# Substitutions in a minibinder for a RimI-like acetylase

The surface this binder covers joins a helix, bearing small side chains and a histidine, to a loop rich in prolines and charged residues. It belongs to the ribosomal protein S18 acetylase RimI-like enzyme from Actinomycetes.

Target sequence: MAIIRPARPSDAEELSTVEHAAYANYVDHAGVRPEPMTEDFSPLIGDERVWVAEHEGAVMGLLVLTTRPDHLLLDSIAVSPDAQGMGIGRRLLEFVEEHARAHGLGEVRLYTDEAMTSNIDYYLRRGFVETRRAVDQGRRRVFFTKHLG

Starting minibinder, 93 residues: SFKLKKLKMELFGQDVVVEDPELVKERETDDGKVVTYQADYVNPKTGDEFWIILKVKVSEDEKKYKVKVFAYRIDPKTNKITGFEAVSLKLER

In silico complex, binder last:
């Protein structure tokens, strides 16, 4: 059974590895590669924005969250390839919704690269609704919202 | 000011040399800087293809650096990622 907990400073390198390893699950057509990650987890952990799914002492997944006045922003979600078939992604999204409700927030928002079509399909299946597409920081992005009932 | 010119490593059981990788981002920190590079590598004998991300943490005096390498094995026919390896290196100039 995976435990979801706040990240610790000692998790930073393992989190970076898990996030990069998860890229292997998303690049699947047209020669488009994801943008290389350049962010360090350490400042995000210090800001209490990072959550870890842990099983038997190993990081199996991660979340990066930002609380806004009227919504929870899901900045990042990644599942270790070693945790495939364990339901970690579903558990992480359930936690995001629990977390948003616990903070009195009525919706979850995210965006993904337009070229990552498997991500788009995944969020639609999870009850997110596309709200717009735009160029943001030089990337074509698709924006999603899930309203919590 | 810091430039990574050449790095040798073992990836997927092969000796790999990366020369003049592409700078992606550089950020100053309190105790040095963090620099991210990327490179494509093709083994000239086998045609094996790797996409390599290098995250370099450089000390203030630029004499010591730690490199975290994230390597992706690429199927050249489909351009699909078929393998992943992470390696850590500590180096001095």
């Amino acid at each position: 059974m995976a435990i979801i907990r706040p990240a610790r400073p000692s998790d930073a390198e393992e989190l970076s590895t898990v996030e990069h390893a998860a890229y292997a699950n998303y690049v699947d057509h047209a020669g488009v590669r994801p943008e290389p990650m350049t962010e360090d987890f350490s400042p995000l952990i210090g800001d209490e924005r990072v959550w870890v799914a842990e099983h038997e002492g190993a990081v199996m997944g991660l979340l990066v969250l930002t609380t806004r006045p009227d919504h929870l922003l899901l900045d990042s979600i990644a599942v270790s390839p070693d945790a495939q078939g364990m339901g970690i992604g579903r558990r992480l999204l359930e936690f995001v919704e629990e977390h948003a409700r616990a903070h009195g927030l009525g919706e979850v928002r995210l965006y993904t690269d337009e070229a990552m079509t498997s991500n788009i399909d995944y969020y639609l299946r999870r009850g997110f609704v596309e709200t717009r597409r735009a160029v943001d920081q030089g990337r074509r992005r698709v924006f999603f919202t899930k309203h919590l009932g | 000011s810091f430039k990574l010119k050449k790095l040798k490593m073992e990836l997927f059981g092969q000796d790999v040399v990366v020369e003049d990788p592409e700078l992606v981002k550089e950020r100053e920190t309190d105790d040095g800087k963090v620099v991210t590079y990327q490179a494509d590598y093709v083994n000239p004998k086998t045609g094996d293809e790797f996409w390599i991300i290098l995250k370099v943490k450089v000390s203030e005096d630029e004499k010591k650096y730690k490199v975290k390498v994230f390597a992706y094995r690429i199927d050249p026919k489909t351009n699909k990622i078929t393998g992943f390896e992470a390696v850590s290196l500590k180096l001095e100039r």

All structures and binding outcomes here come from computation, not measurement.

The binder meets the target with a β-sheet. Its F70, Y72 and F84 lie against the target helix around H20, while its W51 and I53 rest on the target loop between R33 and P36. Each new design is made from the running best and compared with it.

## K25E/F70R

What happens with K25→E/F70→R, on binder strands 3 and 6? Predicted binding is greatly reduced. Beforehand, K25 touches target T38 and F70 lies across target S16, T17 and H20; afterward, the binder has no reliable placement. Trading a ring for a flexible, charged chain plausibly spoils the helix packing, but the charge reversal at 25 may contribute.

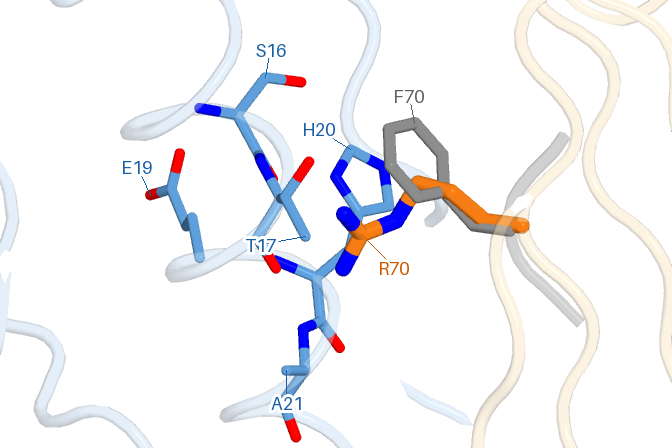
F70→R is overlaid on the earlier pose, with the old side chain gray, the new one orange, and target residues including S16, T17 and H20 blue. Each close-up shows one of several predicted models, with close polar atoms joined by dashes; some don't hold up in repeat predictions, and the text doesn't count them.

## T36A/K55L

How does the binder respond to T36→A/K55→L, on strands 4 and 5? The pair is predicted to be tolerated, with essentially no change. Alanine keeps threonine's contact with target T38. Leucine gives up lysine's hydrogen bond to the target E39 backbone and settles against T38, as does binder V24. New packing may offset the lost bond. The starting design remains the running best.

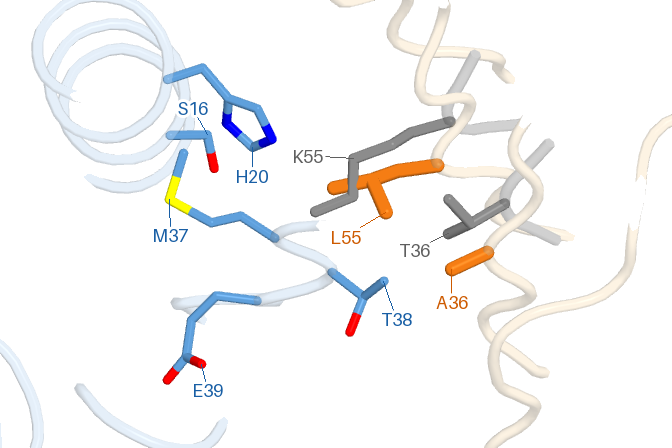
T36→A and K55→L appear with target H20, M37, T38 and E39.

## Y72T/F84M

What about Y72→T/F84→M, on strands 6 and 7? This design underperforms badly in silico. Y72 normally hydrogen-bonds to the backbone of target H20 and leans on H20 and Y23, while F84 covers H20 and A21. With both replaced, no convincing complex emerges. Short threonine and flexible methionine probably cannot supply the broad faces of rings, though their separate effects are unknown.

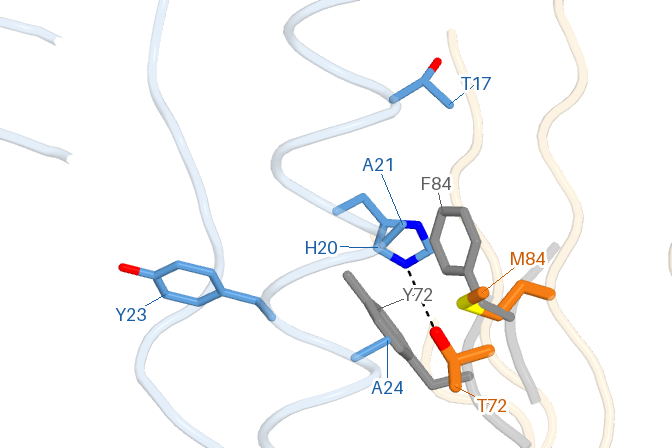
Y72→T and F84→M are shown with target H20, A21, Y23 and A24.

## F70P/F84Y

What follows from F70→P/F84→Y? The combination is predicted to be severely damaging. Both phenylalanines sit on the target helix, and without them the binding arrangement becomes uncertain. Proline is a natural suspect, since it lacks the backbone NH used to pair strands, but tyrosine's added hydroxyl cannot be cleared of blame.

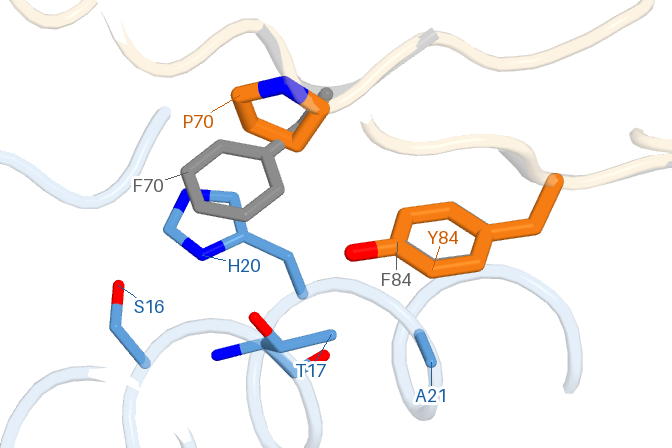
F70→P and F84→Y are overlaid on the earlier pose beside target S16, T17, H20 and A21.

## K55Y

What does K55→Y do on strand 5? Predicted binding is improved. In place of lysine's bond to the target E39 backbone, tyrosine hydrogen-bonds to target H20 and lies against both H20 and E39. Binder R27 gains a salt bridge to E39 and binder I81 reaches target H29, although some packing on target T38 and P36 disappears. A rigid ring with a polar tip seems suited to spanning helix and loop. This design becomes the running best.

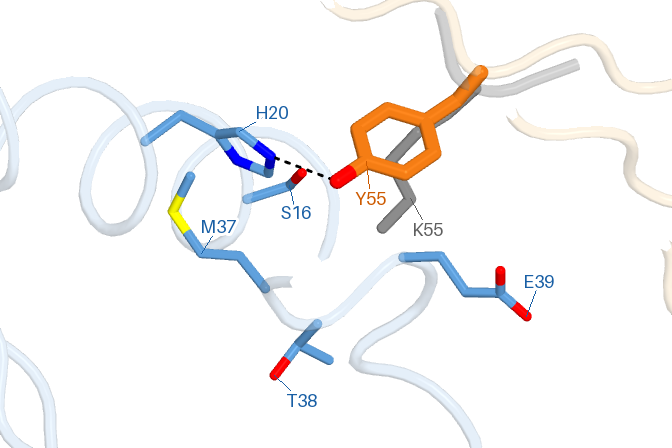
K55→Y is shown among target S16, H20, M37, T38 and E39.

## D40E/F84Q

Where does D40→E/F84→Q, on strands 4 and 7, lead? It sharply reduces predicted binding. In the running best, D40 pairs with target R33 and F84 covers target H20, A21 and A24; the new design finds no dependable position. Glutamate preserves the charge, so polar glutamine facing the alanines is the likelier cause, though neither is tested alone.

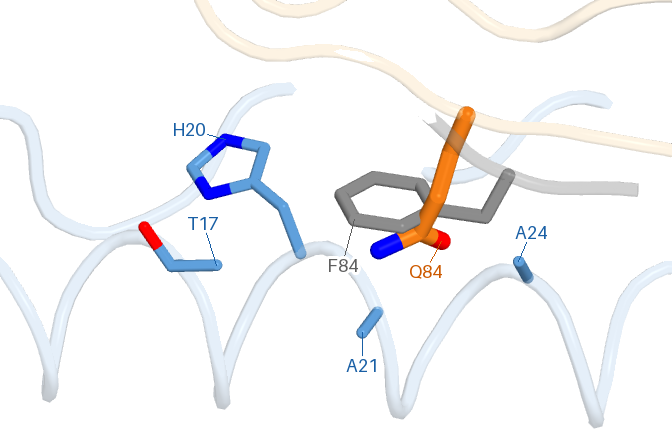
F84→Q appears beside target T17, H20, A21 and A24.

## K25S/Y55R

How does K25→S/Y55→R compare? It underperforms in silico. Serine touches target T38 but forfeits the salt bridge that K25 now makes with target E39. Arginine hydrogen-bonds to target S16, abandoning tyrosine's contacts with H20 and E39. Some packing on the loop returns, apparently too little to cover these losses, and Y55 stays.

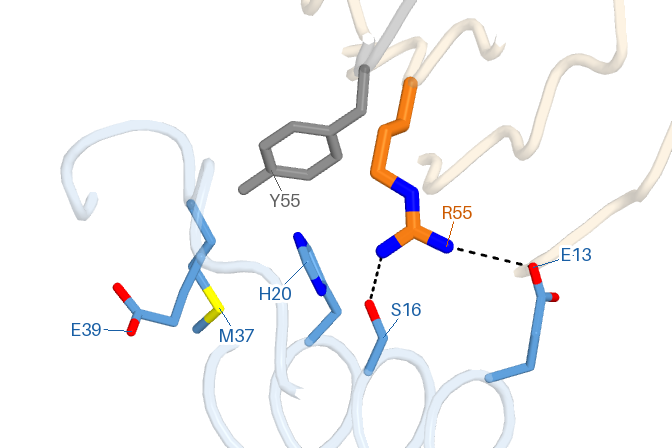
Y55→R is drawn with target E13, S16, H20 and E39.

## F70E

What is the effect of F70→E alone? Predicted binding falls steeply. The ring that covers target S16, T17 and H20 is gone, and the complex can no longer be modelled with confidence. Glutamate offers less packing surface and is costly to remove from water, which probably makes it a poor occupant of this site.

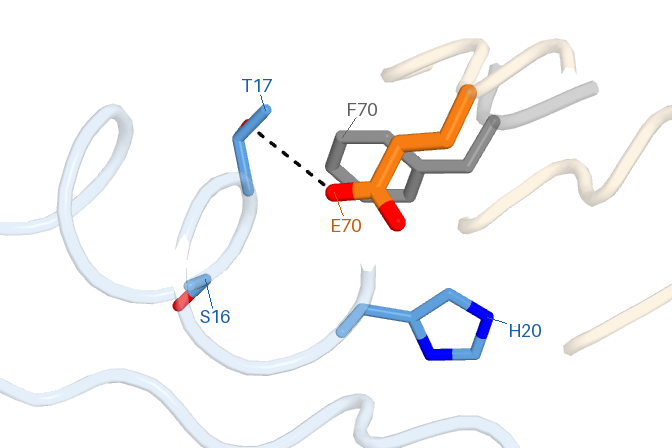
F70→E is shown against target S16, T17 and H20.

## I53V/F84R

And I53→V/F84→R, on strands 5 and 7? The design underperforms by a wide margin in silico. I53 only grazes target H20, whereas F84 rests on H20, A21 and A24, and after the substitutions no trustworthy placement remains. Putting a charge over the target's alanines likely matters more than shortening isoleucine, but the effects are not separated.

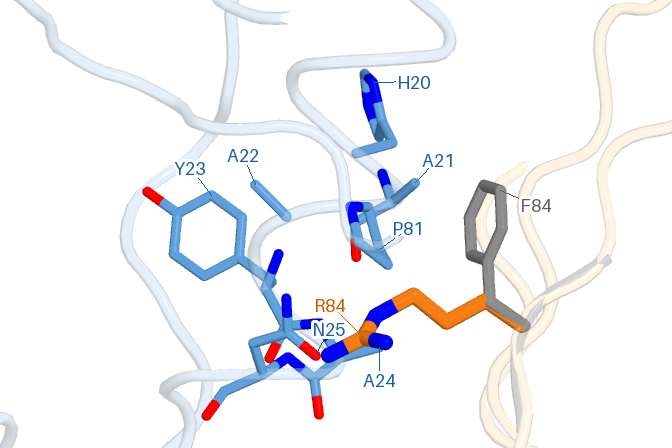
F84→R is overlaid on the earlier pose near target H20, A21 and A24.

## F70Y/F84G

What comes of F70→Y/F84→G? Together they are predicted to be highly damaging. Both original rings contact the target helix, and the altered binder has no well-defined position on it. Glycine removes the side chain covering target A21 and A24 and tends to destabilize strands, which could mask whatever the tyrosine does.

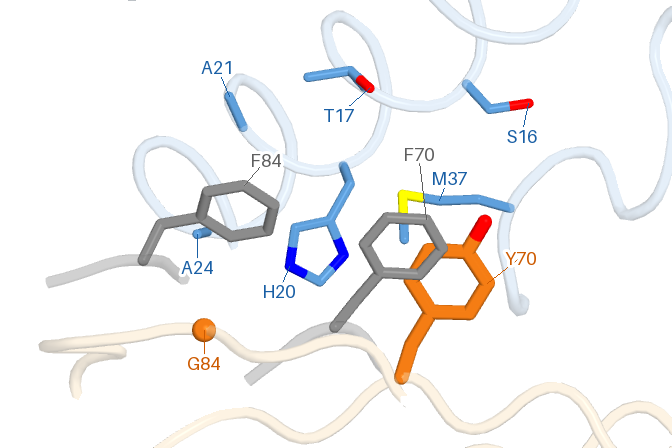
F70→Y and F84→G appear with target S16, T17, H20, A21 and A24.

## K68I

How does K68→I, on strand 6, fare? Predicted binding is reduced. Lysine only brushes target E13, while isoleucine packs against it. Elsewhere, binder K25 and R27 lose their salt bridges to target E39, and binder Y55 loses its hydrogen bond to target H20. A hydrophobic group is a poor partner for a carboxylate, and the distant losses suggest that the binder shifts. K68 is retained.

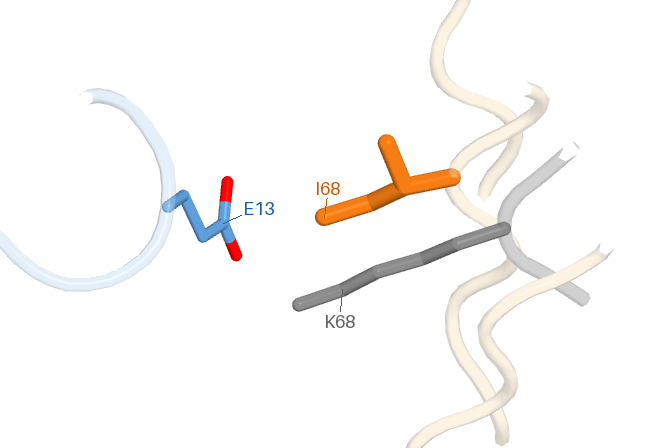
K68→I is shown next to target E13.

## F70K

What does F70→K bring? It brings a large drop in predicted binding. Phenylalanine's packing on target S16, T17 and H20 gives way to an unresolved complex. Since both lysine and glutamate fare badly as single substitutions, the site seems to need a ring, or at least an uncharged side chain.

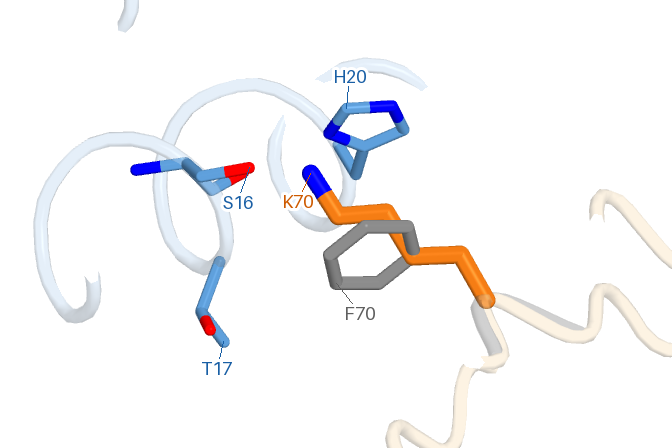
F70→K is overlaid on the earlier pose with target S16, T17 and H20.

## D40E/F70Y

What happens with the pairing D40→E/F70→Y? It strongly outperforms the running best in silico. E40 maintains the salt bridge to target R33. Y70 keeps the ring's packing on target S16, T17 and H20, and adds hydrogen bonds to the side chain and backbone of T17. Binder W51 also gains contact with target P36, while binder R27 loses its bridge to target E39.

A hydroxyl that finds partners without sacrificing packing is an attractive explanation, although glutamate's longer reach may share the credit. Each substitution has already appeared in a poor design that also replaced F84, which points to the loss of F84 as the trouble there. Both are carried forward.

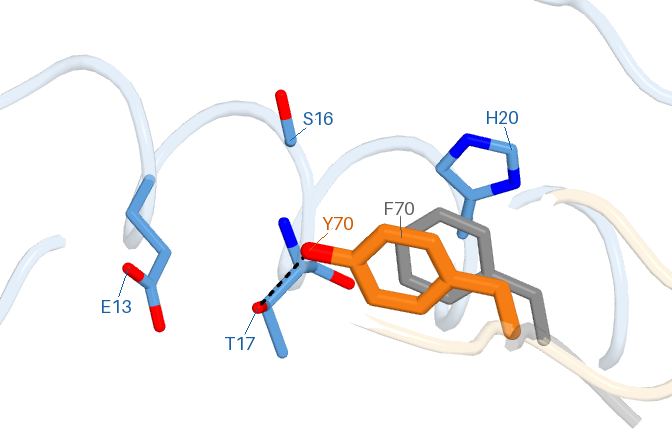
F70→Y is drawn with target E13, S16, T17 and H20.

## Y37L/Q38K

What do the strand 4 substitutions Y37→L/Q38→K do? They are predicted to be advantageous. Q38 hardly reaches target T38, but K38 forms a salt bridge with target E35. Binder R27 also switches its salt bridge from target D40 to E39. Position 37 makes no consistent target contact before or after. Matching the acidic loop with a positive charge is the visible explanation, but leucine might help through the binder's own fold. This design becomes the running best.

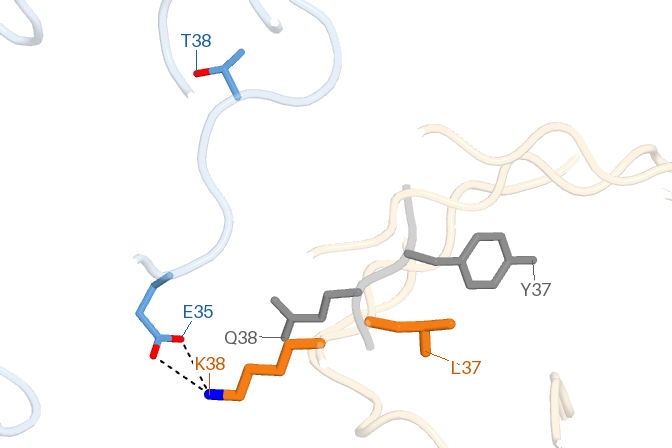
Y37→L and Q38→K are shown with target E35 and T38.

## W51Y

How does W51→Y, on strand 5, turn out? It underperforms in silico. Like tryptophan, tyrosine lies on target R33 and P34 and hydrogen-bonds to the P34 backbone, so the local contacts do not explain the result. However, binder I53 loses contact with P34, and binder Y70 loses its bond to the target T17 backbone. The larger ring may seat the whole sheet better, and W51 stays.

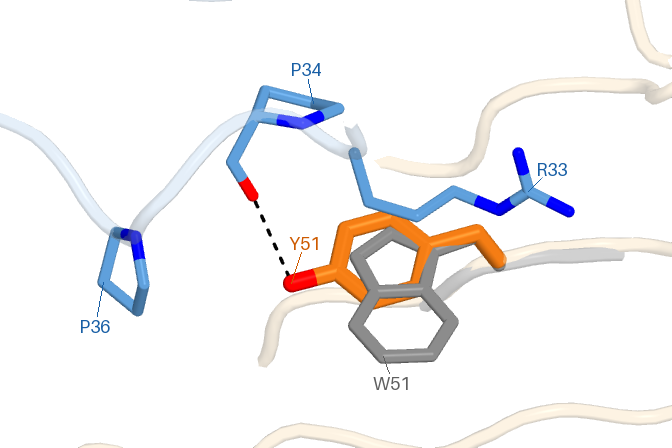
W51→Y appears beside target R33, P34 and P36.

## R27I/F84Y

What results from R27→I/F84→Y, on strands 3 and 7? Predicted binding is greatly reduced. Isoleucine cannot form arginine's salt bridge and only skims target E39. Y84 still covers target H20 and A21 and adds A24, yet binder Y70 loses its S16 packing and T17 backbone bond, and binder Y72 stops packing against H20. The missing charge, the added hydroxyl or both may displace the sheet. Neither substitution is kept.

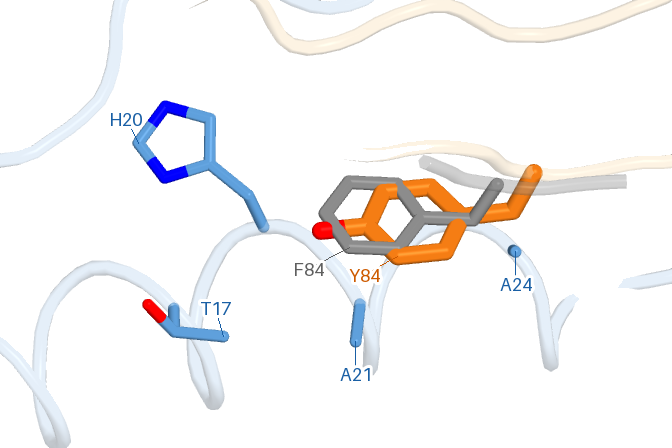
F84→Y is shown with target T17, H20, A21 and A24.

## What this target wants from a binder

The best design overall carries Y37→L/Q38→K/D40→E/K55→Y/F70→Y and far outperforms the start in silico.

Final sequence: SFKLKKLKMELFGQDVVVEDPELVKERETDDGKVVTLKAEYVNPKTGDEFWIILYVKVSEDEKKYKVKVYAYRIDPKTNKITGFEAVSLKLER

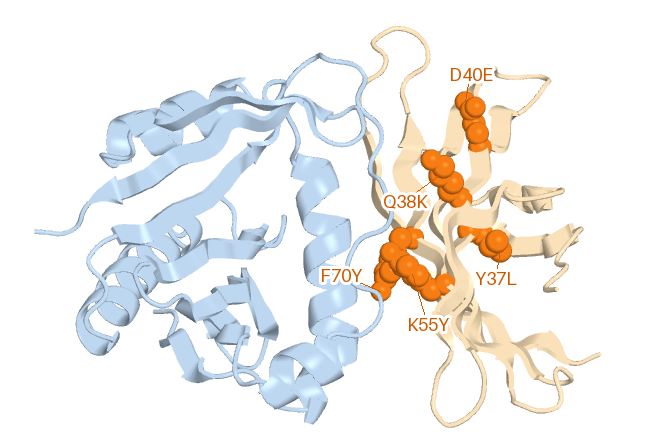
The final complex shows the target in pale blue and the binder in pale orange, with side chains that differ from the start as orange spheres.

On the helix, the predictions favor aromatic binder residues around target H20. Tyrosine suits positions with a hydrogen-bond partner nearby: Y55 reaches H20, Y70 reaches S16 and T17, and Y72 bonds to the H20 backbone. At binder position 84, over target A21, they favor phenylalanine. Every design replacing it fares far worse, although each also carries a second substitution.

On the loop, they favor a large ring at binder position 51, with W51 and I53 covering the target's prolines. Complementary charges surround this packing: binder K38 pairs with target E35, R27 with E39, E49 with R33 and, back on the helix, K68 with E13. Binder L37 and E40 accompany improvements but make no steady contact in the final model, so their own value is uncertain.

The predictions argue against a charge at 70, removing the helix-facing rings, shrinking W51 to tyrosine, or exchanging a positive side chain for a hydrophobic one opposite the target's glutamates.